The target is a phosphotransferase system HPr family protein from Spirochaetota.

Target sequence: MVNRELTVCNRAGIHARPAANIVKLANKFKSELFLEKETMKINGKSIMGIITLGATYQSKINMICEGPDEQEMADAIQNLFKNRFEE

Starting nanobody, numbered sequentially along the chain: ELQLVESGGGLVQAGGSLTVSCAASGRTTSITVMGWSRQAPGKERELVAGIILGKFIKYADSVKGRFTISRDNAKNTLYLQMNSLKPEDTAMYYCAASRVFYGDPLIVKNYDYWGQGTQVTVSG

This is the structural model for those sequences.
Amino acid sequence: MVNRELTVCNRAGIHARPAANIVKLANKFKSELFLEKETMKINGKSIMGIITLGATYQSKINMICEGPDEQEMADAIQNLFKNRFEE
Amino acid sequence: ELQLVESGGGLVQAGGSLTVSCAASGRTTSITVMGWSRQAPGKERELVAGIILGKFIKYADSVKGRFTISRDNAKNTLYLQMNSLKPEDTAMYYCAASRVFYGDPLIVKNYDYWGQGTQVTVSG
Repeated sequence: MVNRELTVCNRAGIHARPAANIVKLANKFKSELFLEKETMKINGKSIMGIITLGATYQSKINMICEGPDEQEMADAIQNLFKNRFEE
Repeated sequence: ELQLVESGGGLVQAGGSLTVSCAASGRTTSITVMGWSRQAPGKERELVAGIILGKFIKYADSVKGRFTISRDNAKNTLYLQMNSLKPEDTAMYYCAASRVFYGDPLIVKNYDYWGQGTQVTVSG
């Protein structure tokens, strides 16, 4: 299990386009992806789940990766957050 | 372990009202989504209402405007208030919950925990 804190770096926050990019990247990996904000935990491979999280600019989000490629997934997803979901 | 126990089912005449309850016990922390499903004889289980705690509520079209889902956080109890009941609302009603929001709360696969059900029978 990999657990890391992420920051939402794009000013519009996590809406449909960033959410789609997160799901697209996460689906390249075999591991499970969960995102957690406050007390709400969502499936990071679900666009609806990610949007429902309600993450705005500068929000802190806990990332949890569980599976055979959890480190690679965590690194890729963290990089996507750092790049304002432009990859 | 999280357990869900439904109550409040019964016999009601068409046009009447009934409220069913679901008591959650055990590890109730971190519940993210709850819902009510129903299963009529010979039919598949269907979600009629779901609540994403602190976010929003979604209803199936068949019950929208007649049913109201709500939750008492202090009592860990989920309610379904059913008004304007019809014979086609007759079913076993099941409470459902998950600690993870997987997606659409009207999809059975998106719930990890289920109760044993309470029978609602609408005569008319």

All structures and binding effects here are computed rather than measured, and may be mistaken.

The binder's Asp104 to Gln variant, in CDR3, is predicted to bind better than the starting design. Asp104 only grazes target Met48, and Gln104 has no lasting contact with the target, so no new interaction explains the gain. Removing a charge beside a nonpolar side chain may help. This variant becomes the running best.

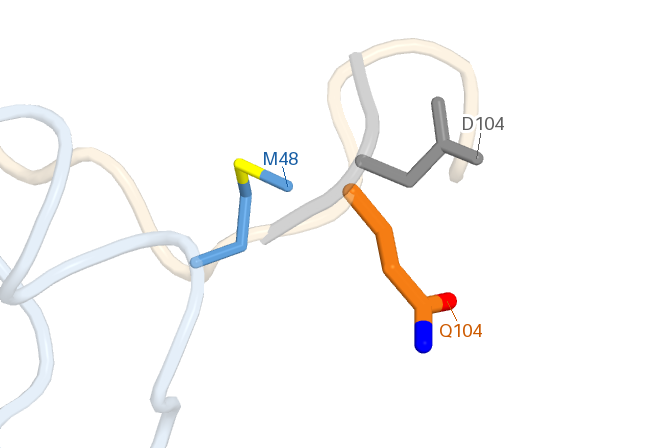
Asp104 to Gln near target Met48, with the old side chain in gray, the new one in orange and the target in blue. In every panel, a dashed line is a polar contact in that particular model; only those that persist from model to model count as bonds in the text.

For Tyr102 to Phe in CDR3, the computed outcome against the running best is negative for binding. Either ring rests against target Asn43, so the contacts do not explain the loss. The missing hydroxyl suggests that a polar group on the ring is useful here, and Tyr102 stays.

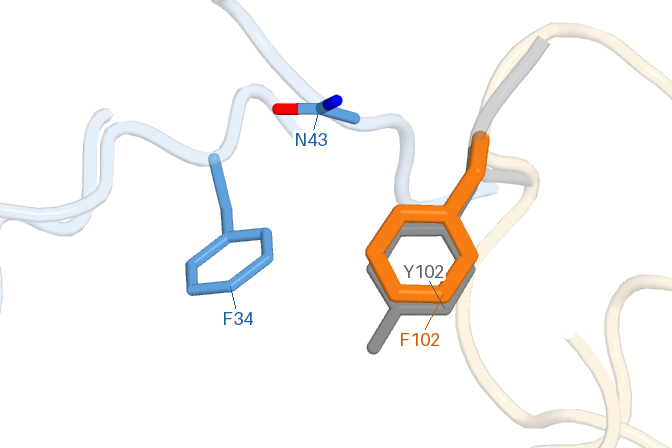
Tyr102 to Phe, with target Phe34 and Asn43.

With Gly103 to Leu in CDR3, modelled binding drops sharply. Gly103 lightly touches target Ser46, Met48 and Gly49, whereas the leucine variant cannot be placed reliably on the target. There may be no room for a bulky side chain, or the loop may need a backbone shape that glycine adopts easily. Glycine is kept.

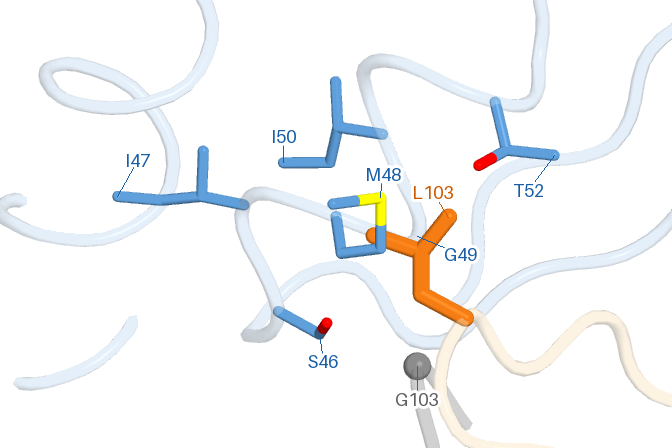
Gly103 to Leu, laid onto the earlier design's pose, with target Ser46, Met48, Gly49 and their neighbours.

The binder bearing Tyr102 to Arg falls far short of the running best in predicted binding. Tyrosine lies against target Asn43, but with arginine no dependable complex emerges. A flexible, charged side chain is probably a poor substitute for an aromatic face, and the mutation is dropped.

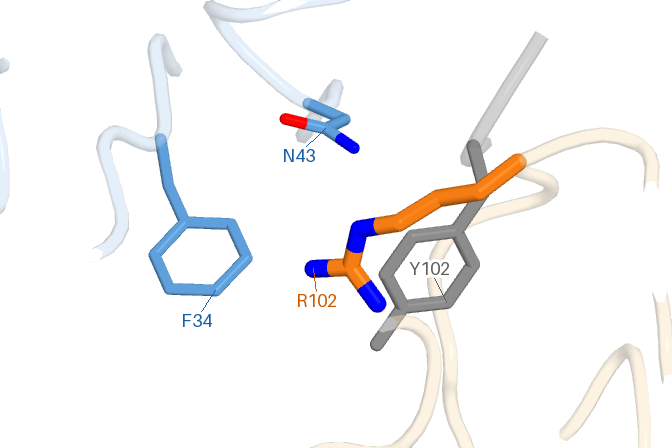
Tyr102 to Arg, with target Phe34 and Asn43.

The Arg99 to Trp variant, in CDR3, is predicted to bind worse than the running best. Both residues make only glancing contact with target Lys41, so the large ring gains no packing. The contacts leave the loss unexplained, and Arg99 stays.

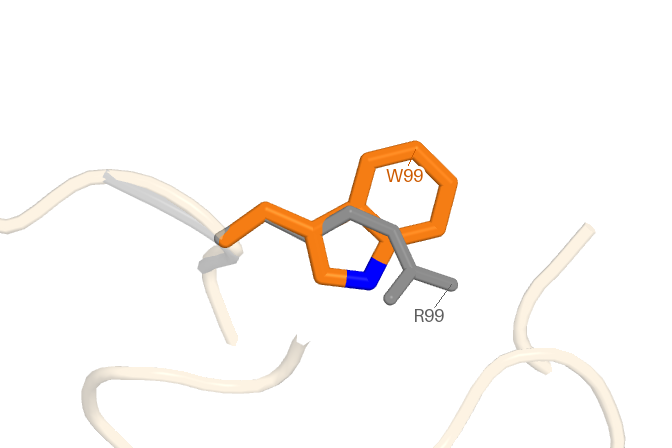
Arg99 to Trp, with no target residue close enough to be drawn.

For Lys55 to His in CDR2, the computed effect on binding is unfavorable. Like lysine, histidine sits against target Met40 and Thr52 and hydrogen bonds to the Thr52 backbone. Since the partners are unchanged, the difference may lie in lysine's reach or positive charge, which suit a backbone carbonyl. Lys55 is retained.

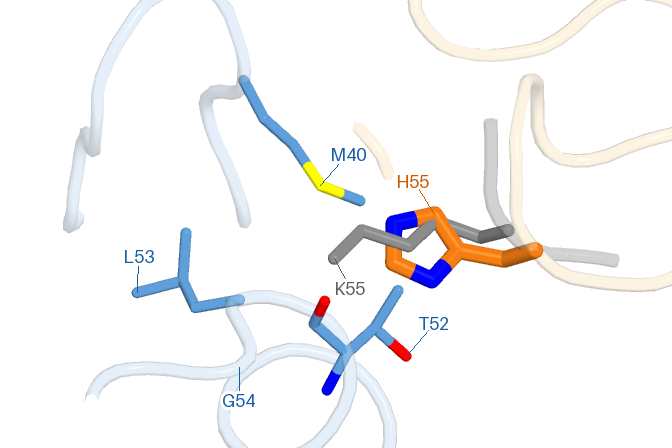
Lys55 to His, with target Met40, Thr52, Leu53 and Gly54.

With Phe101 to Asp in CDR3, predicted binding falls steeply. Phe101 nestles among target Met40 and Ile42 on a strand and Met48, Gly49 and Thr52 on a helix, while its backbone hydrogen bonds to the backbones of target Lys41 and Asn43. The aspartate variant has no reliable placement and is dropped. It probably both empties this largely nonpolar pocket and brings in a charge that is costly to bury.

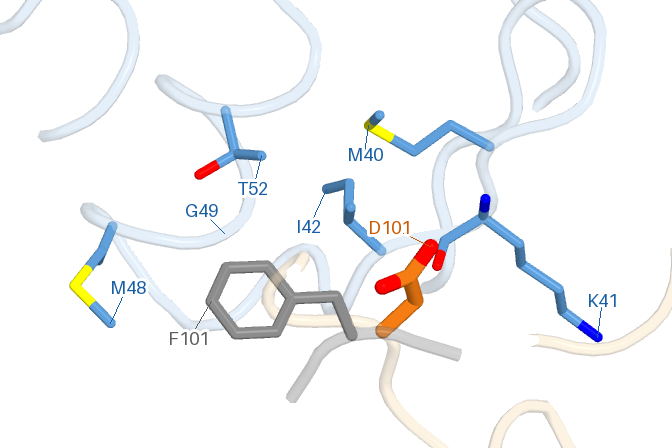
Phe101 to Asp, with target Met40, Lys41, Ile42, Met48, Gly49 and Thr52.

The binder bearing Ile52 to Val in CDR2 outperforms the running best in predicted binding. Both side chains just brush target Met40 and Thr52, so the contacts give no clear cause. Being one carbon smaller, valine might let neighbouring residues settle more comfortably. It joins Gln104 in the running best.

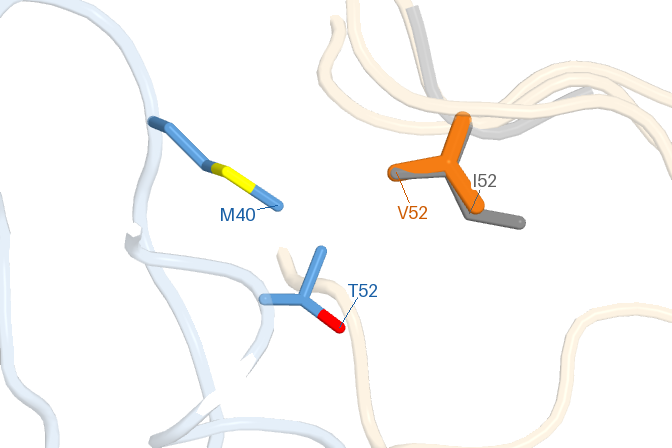
Ile52 to Val, with target Met40 and Thr52.

The Tyr102 to Trp variant is predicted to bind better than the running best. Tyrosine leans on target Asn43, and at this stage its backbone hydrogen bonds to target Ser46. Tryptophan covers target Phe34 as well as Asn43, and its backbone bonds to Asn43 instead. The larger ring plausibly helps by reaching an aromatic partner while still carrying a polar group. Trp102 is carried forward.

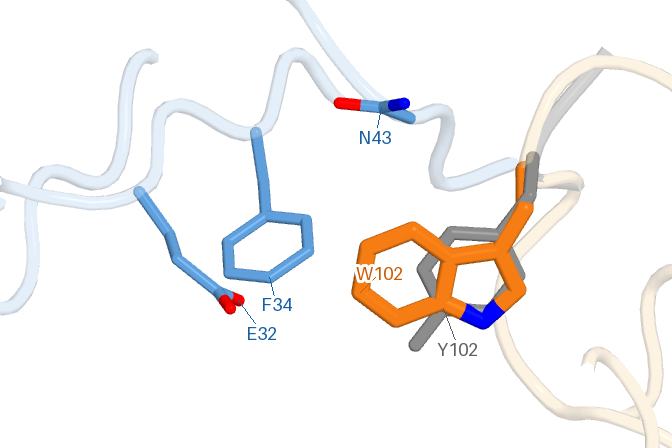
Tyr102 to Trp, with target Glu32, Phe34 and Asn43.

For Phe101 to Tyr, the computed outcome is strongly negative for binding. Phenylalanine fits between the target's Met40 and Ile42 and the adjacent helix, but the tyrosine variant yields no trustworthy complex. Only a hydroxyl is added, which suggests that the pocket is tight or, as with aspartate, inhospitable to polar groups. Phe101 stays.

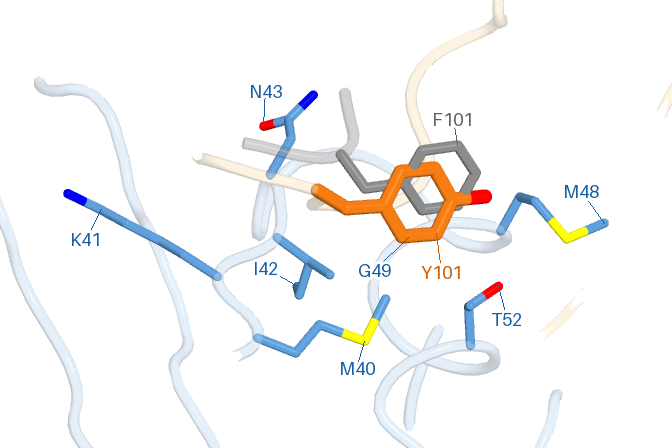
Phe101 to Tyr, laid onto the earlier design's pose, with target Met40, Ile42, Met48, Gly49, Thr52 and their neighbours.

With Lys55 to His, now alongside Val52 and Trp102, modelled binding drops again. The contacts with target Met40 and Thr52 persist, including the hydrogen bond to the Thr52 backbone, and so still offer no explanation. Lysine is preferred in both backgrounds and is kept.

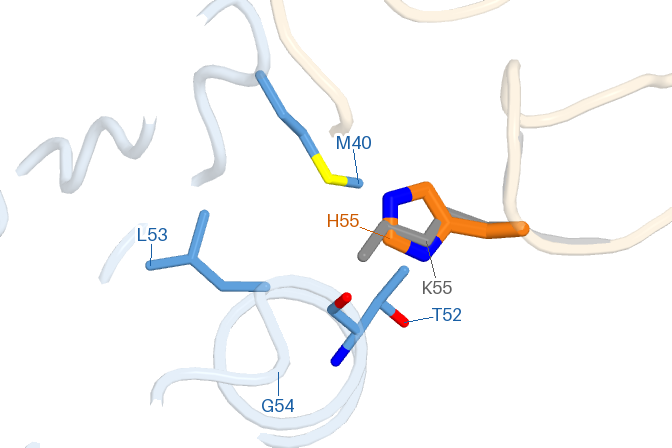
Lys55 to His, with target Met40, Thr52, Leu53 and Gly54.

The binder bearing Val100 to Ile in CDR3 is expected to bind about as well as the running best. Both residues lie against Phe34, Lys41 and Ile42 on the target's strands. Isoleucine shares valine's branched, nonpolar character, and its extra carbon seems tolerated without adding anything. Val100 remains.

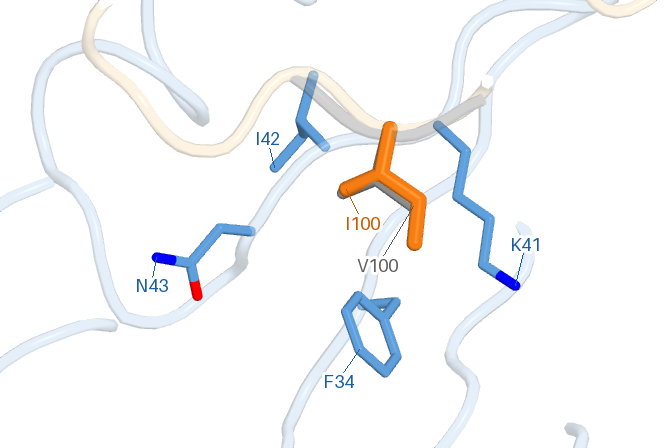
Val100 to Ile, with target Phe34, Lys41, Ile42 and Asn43.

The Val100 to Phe variant is predicted to bind far worse than the running best. Valine's fit against target Phe34, Lys41 and Ile42 gives way to an uncertain placement of the binder. A rigid ring is probably more than this space can hold, and the mutation is dropped.

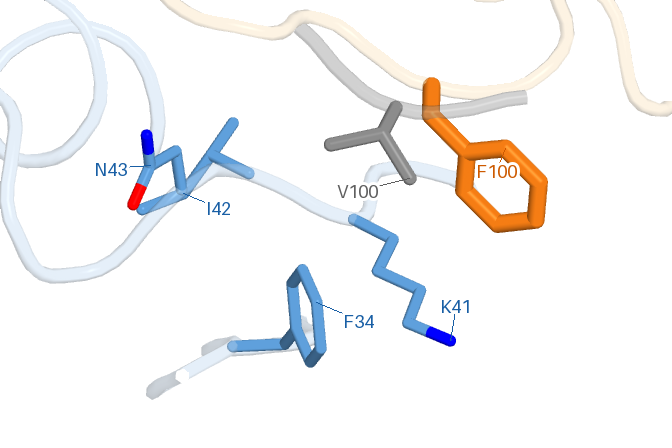
Val100 to Phe, with target Phe34, Lys41, Ile42 and Asn43.

For Gly103 to Ile, the computed outcome is a large loss of binding. Glycine skims target Ser46, Met48 and Gly49, while the isoleucine variant finds no convincing bound arrangement. Together with leucine, this suggests that light contact need not mean spare room. Gly103 stays.

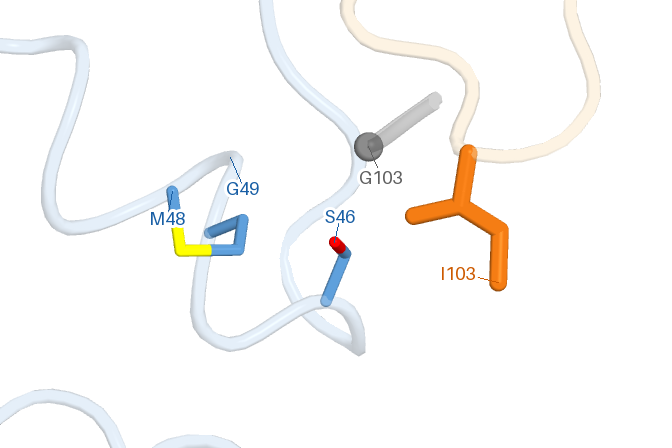
Gly103 to Ile, with target Ser46, Met48 and Gly49.

With Phe56 to Tyr in CDR2, predicted binding weakens. Phenylalanine presses against target Thr52, which tyrosine scarcely reaches, and the binder's Phe101 also loses its packing against target Met48. The hydroxyl may shift the ring and disturb the nearby pocket. Phe56 is kept.

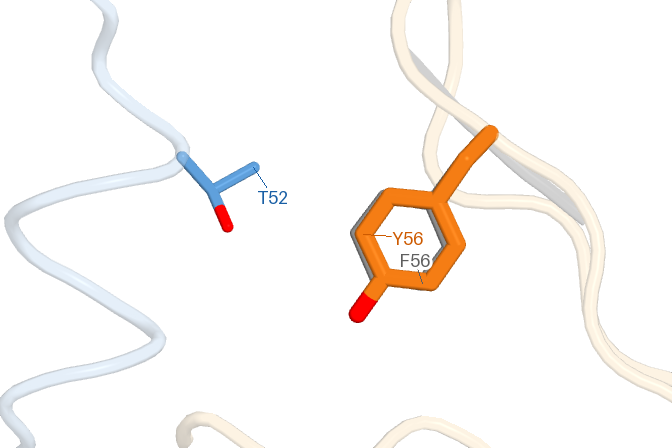
Phe56 to Tyr, with target Thr52.

The binder bearing Thr32 to Arg in CDR1 greatly underperforms the running best in modelled binding. Threonine tucks against target Met40, whereas the arginine variant cannot be positioned with any certainty. A long, charged side chain likely crowds this nonpolar contact, and Thr32 stays.

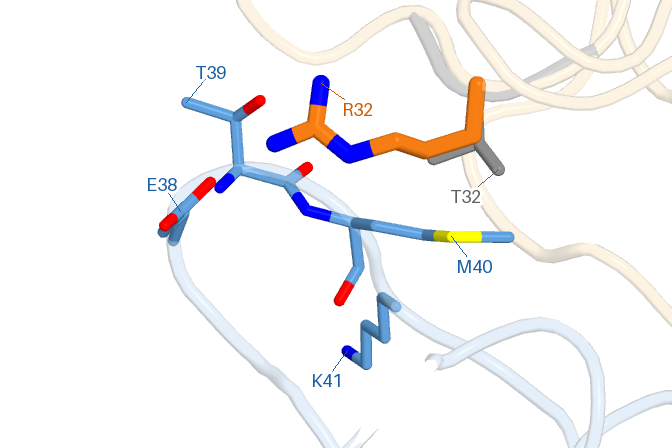
Thr32 to Arg, laid onto the earlier design's pose, with target Glu38, Thr39, Met40 and Lys41.

The Val100 to Ala variant is predicted to bind far worse than the running best. Valine meets target Phe34, Lys41 and Ile42, but alanine leaves no reliable complex to inspect. Its lone methyl is probably too small to fill a space that phenylalanine seems to overfill. Val100 is retained.

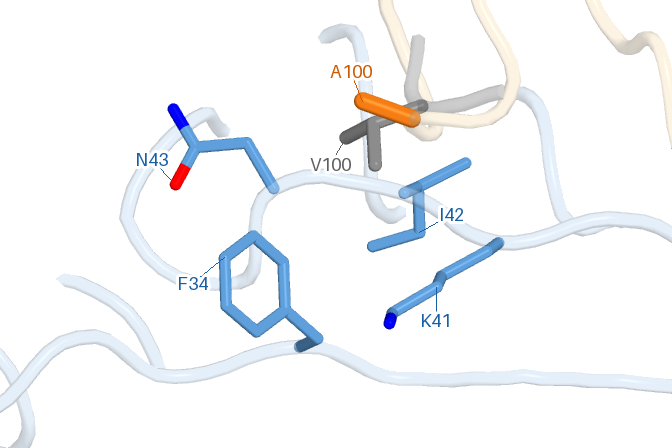
Val100 to Ala, laid onto the earlier design's pose, with target Phe34, Lys41, Ile42 and Asn43.

The best design overall combines Ile52 to Val, Tyr102 to Trp and Asp104 to Gln. It is predicted to bind far better than the start, and its interface is modelled with confidence.

Final sequence: ELQLVESGGGLVQAGGSLTVSCAASGRTTSITVMGWSRQAPGKERELVAGIVLGKFIKYADSVKGRFTISRDNAKNTLYLQMNSLKPEDTAMYYCAASRVFWGQPLIVKNYDYWGQGTQVTVSG

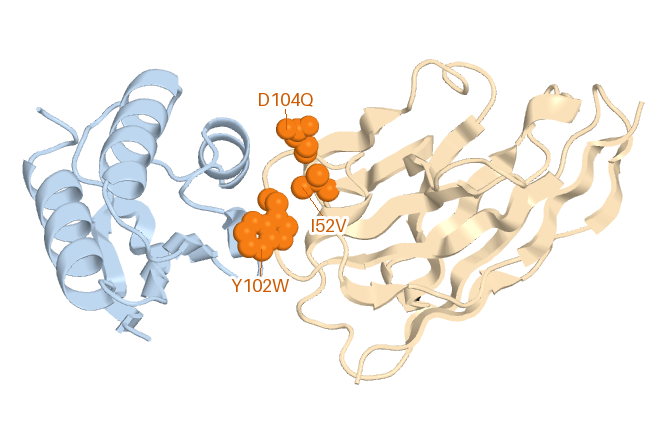
The whole final complex, with the target in pale blue, the binder in pale orange and the side chains that differ from the start as orange spheres.

Against this target, the predictions favor a CDR3 that pairs its backbone with target Lys41 and Asn43 and presents closely fitted, mostly nonpolar side chains. Binder Phe101 is central, filling the pocket between strand and helix. Position 100 needs a medium, branched residue, valine or isoleucine, against target Phe34, Lys41 and Ile42. Tryptophan is the best residue tried at 102, spanning target Phe34 and Asn43. Glycine is favored at 103, and neutral glutamine over aspartate at 104.

Around target Met40 and Thr52, the predictions favor a binder with compact Thr32 and Val52, a plain phenyl ring at 56, and Lys55 hydrogen bonding to the target backbone. They argue against polar groups at 101, an added hydroxyl at 56, bulk at 103, and a much smaller or larger residue at 100. They also disfavor arginine at 32 or 102, phenylalanine at 102, histidine at 55 and tryptophan at 99.